Side-chain swaps in a minibinder against a Cytophagales plasmid stabilization protein

The binder covers a surface of the Cytophagales plasmid stabilization protein made up of a helical face, an adjoining loop and a nearby strand, where hydrophobic side chains lie among charged ones. All structures and binding effects described here are computational predictions, with no experimental measurement behind them.

Target sequence: MQVYITPRAERNFDSIVDDIKQKWGQKTAKEFIQKVDEIFKLLKNYPLMGQVENNDIRGFQLSRQTRILYRIRDNKIIVLSFFDVRQDPKKKLG

Starting sequence of the 67-residue minibinder: SLLERLRDILEKSANKGLAQAVAIYLDKLIEEAKTSAAGRAKLNQFIKDAITWLEKFRTDDELMAQQ

Modelled complex:
């Protein structure tokens, strides 16, 4: 099963990494990137682990602050966004 | 047992959202394991994978929180 990251999710990810780097330093930002990579490996093996949130969208908590939204299509994991639980989501739709 | 170890890790986790997601899926796999050998194999493998993964995350989260 392959992981595809949408352009929106890529922008979300970059923004979160930049915020971590600014507040906590580059080493911590690299550790976050490594955590994300490990989560993608886990989700490739257990794609149904994320909690269904809306229709075919699943949520998976990365850390105390960050949540992944994704869906499964055509044997692919499609990462739709990264969301910081303390930041206002764009819409309450998730 | 490995299941008991996983449950202990989940109970002590500072990341309650992640722990809840793993616990819900674990319970689903336990129910599937009651009805098939394939379900039991999947459960056992998930327990091993989750322990390995969560112990790595627990250490990293604790280091970040302490800094």

Each mutant is made from, and compared with, the best design so far, called the parent.

D60F replaces binder Asp60, which lies in helix 3 against target Lys35. The variant is predicted to bind about as well as the parent and is not kept. The ring reaches target Glu31, Phe32 and Lys35, but binder Asp61 loses its salt bridge to Lys35, which may cancel the benefit.

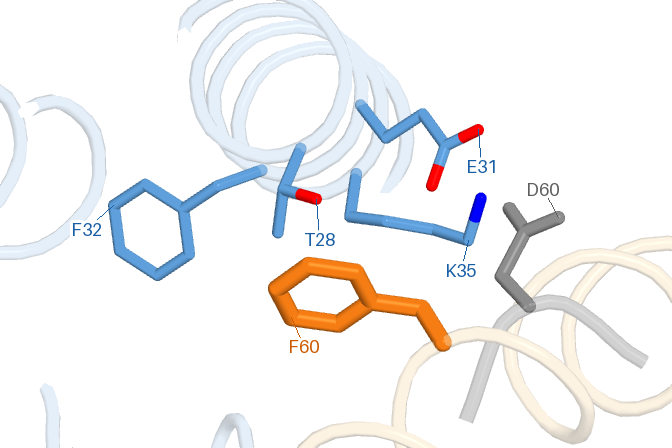
D60F, with the old side chain in gray, the new one in orange, and target Thr28, Glu31, Phe32 and Lys35 in blue. Here and below, any dashes link polar atoms that lie close in one sampled model; the text goes by what most predictions agree on, which may be fewer bonds.

K56R changes a helix 3 lysine that forms a salt bridge with target Glu38. Predicted affinity is about level, and the parent stays. Arginine rests against Glu38 without the bridge, suggesting that another long, positive side chain can serve here.

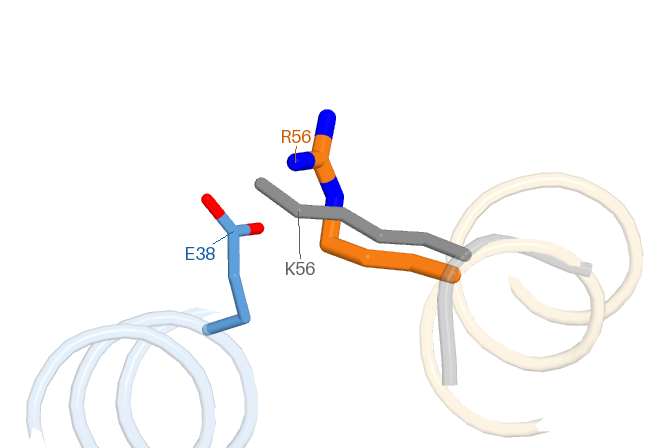
K56R beside target Glu38.

N15S shortens a binder loop residue that hydrogen-bonds to the backbone of target Ser63 and touches Arg64. The modelled binder is neither tighter nor looser, so Asn15 stays. Serine only grazes target Lys35, and the pose shifts. New contacts, including binder Ala21 with target Phe60 and binder Val22 with target Met49, may offset those lost.

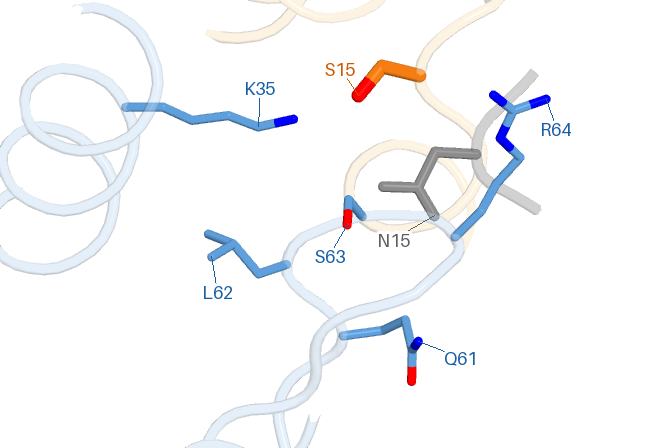
N15S with target Lys35, Gln61, Leu62, Ser63 and Arg64.

W53F replaces a helix 3 tryptophan lying against target Glu38, Ile39, Leu42 and Phe60. Computed binding is greatly improved, and this mutant becomes the parent. Phenylalanine sits on target Lys35, Glu38 and Ile39. Binder Asn15 gains a hydrogen bond to the backbone of target Leu62, while binder Lys42 and Phe57 meet target Tyr46 and Gln34, respectively. The smaller ring probably lets the helix seat more favorably.

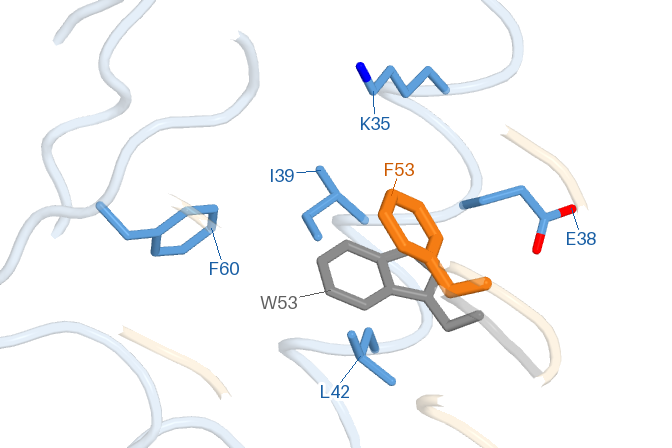
W53F with target Lys35, Glu38, Ile39, Leu42 and Phe60.

K56V puts valine in place of the binder lysine paired with target Glu38. The variant is predicted to bind far worse and is dropped. Valine makes no lasting contact, and the hydrogen bond from binder Asn15 to target Leu62 disappears. Since arginine is tolerated in the earlier parent, this position probably needs length, positive charge or both.

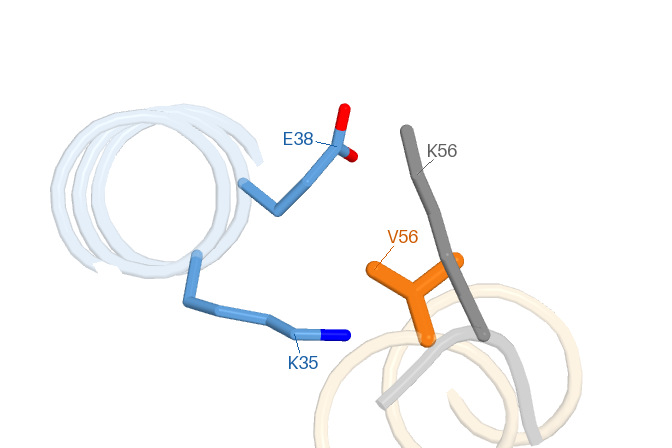
K56V near target Lys35 and Glu38.

A65W enlarges an alanine late in helix 3 whose backbone hydrogen-bonds to target Arg64. Predicted affinity falls, so Ala65 stays. Tryptophan reaches target Ile20, Phe32 and Ser63, and its backbone bonds to target Gln65. However, binder Lys42 leaves target Tyr46 and binder Phe53 leaves target Lys35, so accommodating the bulk may cost more than it returns.

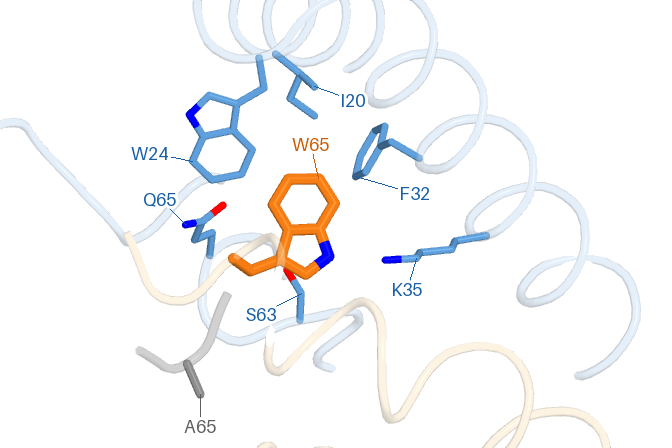
A65W, with the old binder overlaid on the new pose, among target Ile20, Trp24, Phe32, Lys35, Ser63 and Gln65.

D60F is now made in the parent carrying Phe53, where binder Asp60 sits near the like charge of target Glu31. The swap is expected to make a tighter binder and is carried forward. The ring lies on target Thr28, Glu31, Phe32 and Lys35, and binder Met64 gains target Ile20 and Trp24. Packing plausibly replaces repulsion, and this time the Asp61 salt bridge survives, which may explain why the same swap fares differently in the two parents.

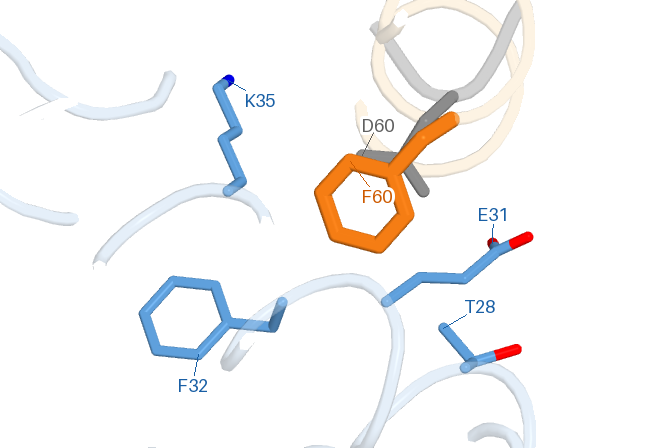
D60F in the Phe53 parent, with target Thr28, Glu31, Phe32 and Lys35.

N15R replaces the loop asparagine bonded to the backbone of target Leu62. Computed binding is weakened, and the parent stands. Arginine finds no stable partner, so the likely cost is a hydrogen bond lost with too little in return.

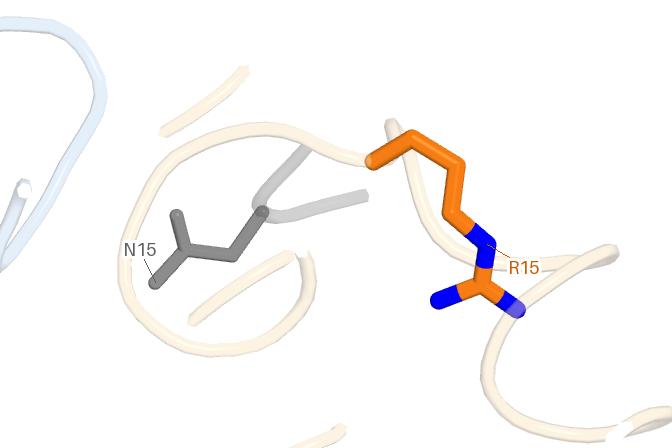
N15R, with the old binder overlaid on the new pose and no target residue near enough to draw.

K42G removes a helix 3 side chain that only brushes target Tyr46. The variant is predicted to bind far worse and is discarded. Glycine makes no lasting contact, binder Phe53 loses target Lys35, and binder Phe57 loses target Gln34 and Glu38. The faint original contact hardly explains so large an effect; glycine may instead destabilize the helix that presents these rings.

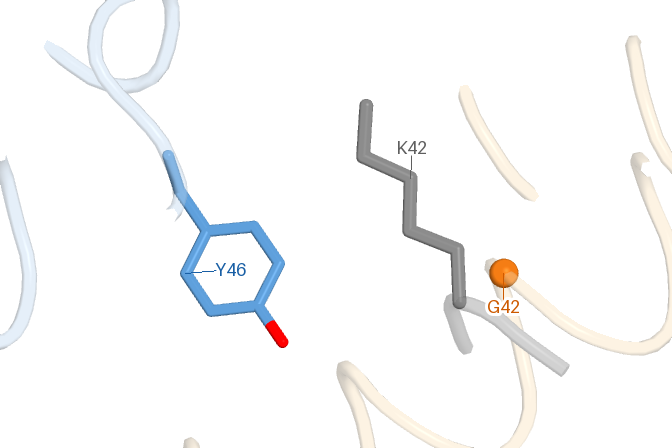
K42G beside target Tyr46.

K28I changes a helix 2 lysine that has no persistent contact with the target. Predicted affinity is on a par with the parent, which is retained. Isoleucine does not engage the target either, consistent with a position outside the working interface.

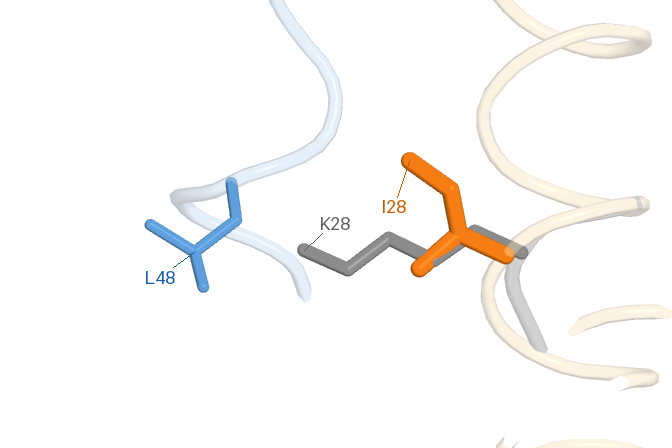
K28I near target Leu48.

L18S replaces a helix 2 leucine resting on target Ile39 and Phe60. The modelled binder is about as tight as before, and the swap is not kept. Serine loses Ile39 but still touches target Phe60, and a new hydrogen bond to the backbone of target Gln61 may compensate.

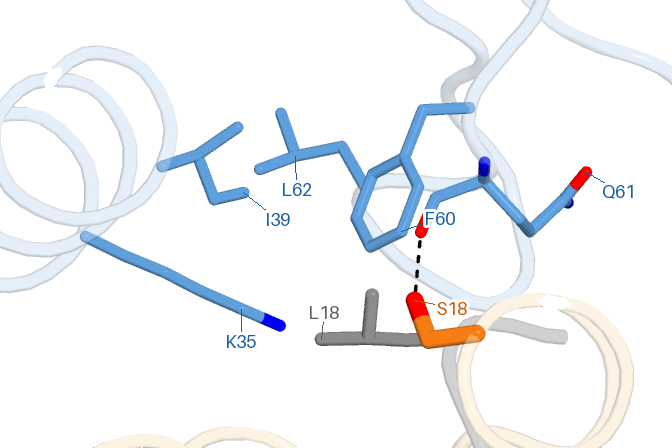
L18S with target Lys35, Ile39, Phe60, Gln61 and Leu62.

F57W enlarges a helix 3 ring that lies across target Gln34, Lys35 and Glu38. Computed binding is greatly weakened, so Phe57 stays. Tryptophan contacts target Lys35, Ile39 and Leu62 and bonds to the Leu62 backbone, while binder Phe53 and Asp61 both lose their hold on Lys35. The larger ring appears to unsettle its neighbors.

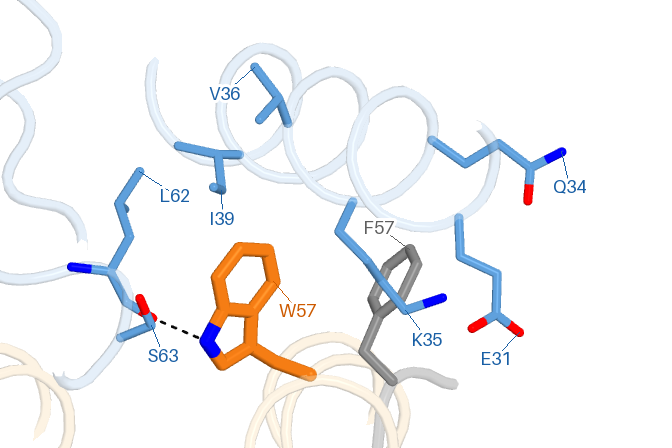
F57W among target residues including Gln34, Lys35, Ile39 and Leu62.

Q67A trims the binder's terminal residue, which touches target Trp24. The variant is predicted to bind far worse and is set aside. Alanine still touches Trp24, so the local contacts do not explain the result. Farther away, binder Asn15 loses its hydrogen bond and binder Phe53 and Phe57 change partners, hinting at altered seating.

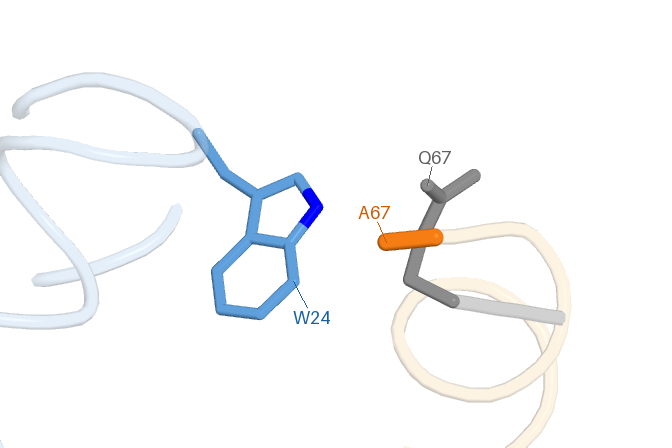
Q67A beside target Trp24.

D61E lengthens the helix 3 aspartate that forms a salt bridge with target Lys35. Predicted affinity drops sharply, and Asp61 is retained. Despite its identical charge, glutamate holds no steady contact, and binder Phe53 and Phe57 shift toward target Leu42 and Ile39. The bridge seems to depend on side-chain length as well as charge.

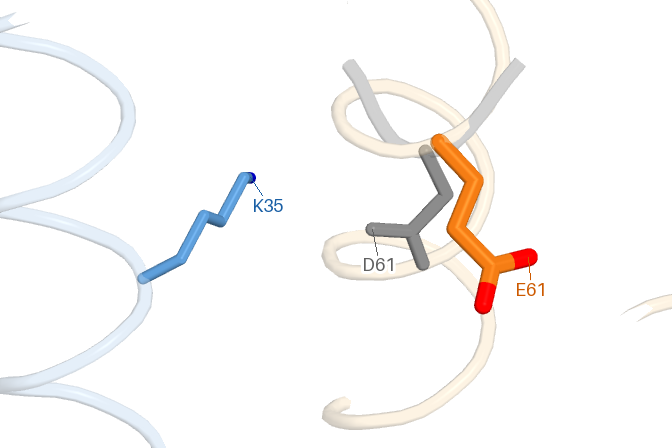
D61E beside target Lys35.

L18F puts an aromatic ring in place of the binder leucine on target Ile39 and Phe60. The swap is expected to tighten binding, and this mutant becomes the parent. Phenylalanine touches the same residues, so the gain may come from filling the hydrophobic space more fully or from ring-to-ring contact with target Phe60.

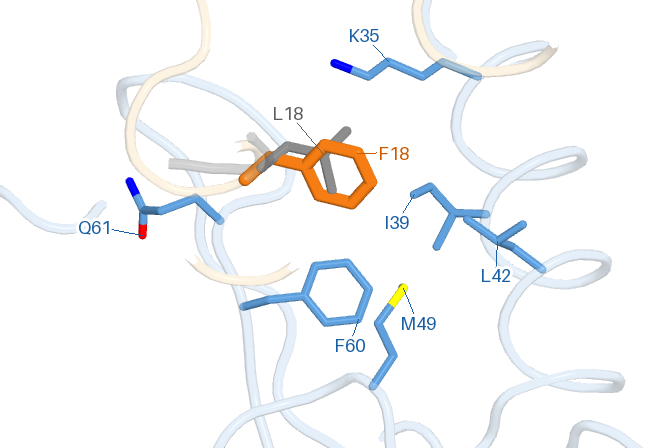
L18F with target Lys35, Ile39, Leu42, Met49, Phe60 and Gln61.

F60Y adds a hydroxyl to the binder ring covering target Thr28, Glu31, Phe32 and Lys35. Computed binding is essentially unchanged, and phenylalanine stays. Tyrosine keeps the same partners, suggesting that the ring does the work.

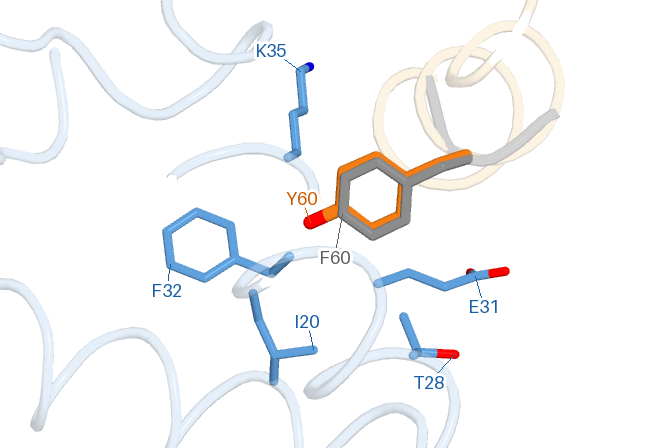
F60Y with target Ile20, Thr28, Glu31, Phe32 and Lys35.

N15W replaces the loop asparagine that bonds to the backbone of target Leu62 and touches Ser63. The variant is predicted to bind far worse and is not kept. Tryptophan also bonds to Leu62 and reaches target Lys35 and Ile39, but binder Phe18 loses Ile39. The two rings may compete for the same space.

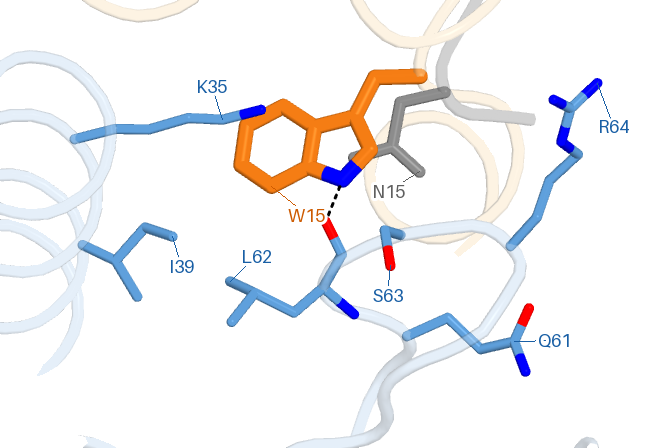
N15W with target Lys35, Ile39, Gln61, Leu62, Ser63 and Arg64.

The best design of the series carries W53F, D60F and L18F. It is predicted to bind far better than the start, and its interface is modelled with confidence.

Final sequence: SLLERLRDILEKSANKGFAQAVAIYLDKLIEEAKTSAAGRAKLNQFIKDAITFLEKFRTFDELMAQQ

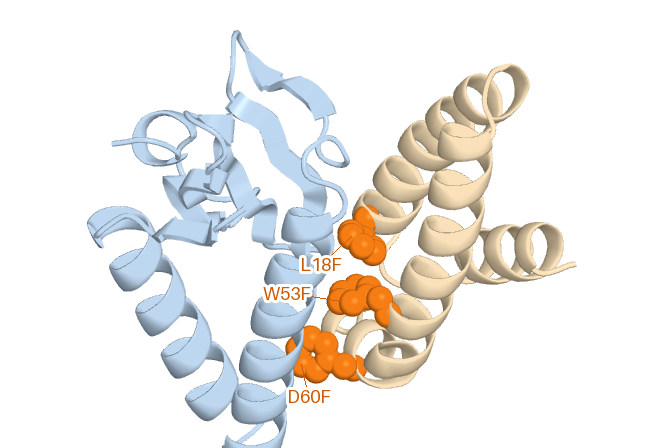
The final complex, with the target in pale blue, the binder in pale orange and the side chains that differ from the start as orange spheres.

Against this target, the predictions favor a row of aromatic rings on binder helix 3, with Phe53, Phe57 and Phe60 covering the target's helical face from Thr28 to Leu42. Phenylalanine is preferred to tryptophan at 53 and 57, and tyrosine serves about equally at 60, where the benefit of a ring appears only with Phe53 present. Beside this row, they favor aspartate at binder position 61 for target Lys35 and a long, positive side chain at 56 for target Glu38. Binder position 18 does best with phenylalanine against target Ile39 and Phe60, and position 15 with a small polar residue near the target strand. Binder Tyr25, Phe46 and Asp49 hold the target loop around Tyr46, and binder Leu63 and Met64 cover target Trp24, although these positions are not varied. The predictions disfavor bulky residues at binder positions 15 and 65, glycine at 42, valine at 56, glutamate at 61 and alanine at 67. Extra contacts alone are a poor guide, since several mutants that add them disturb the packing around target Lys35 and are predicted to bind worse.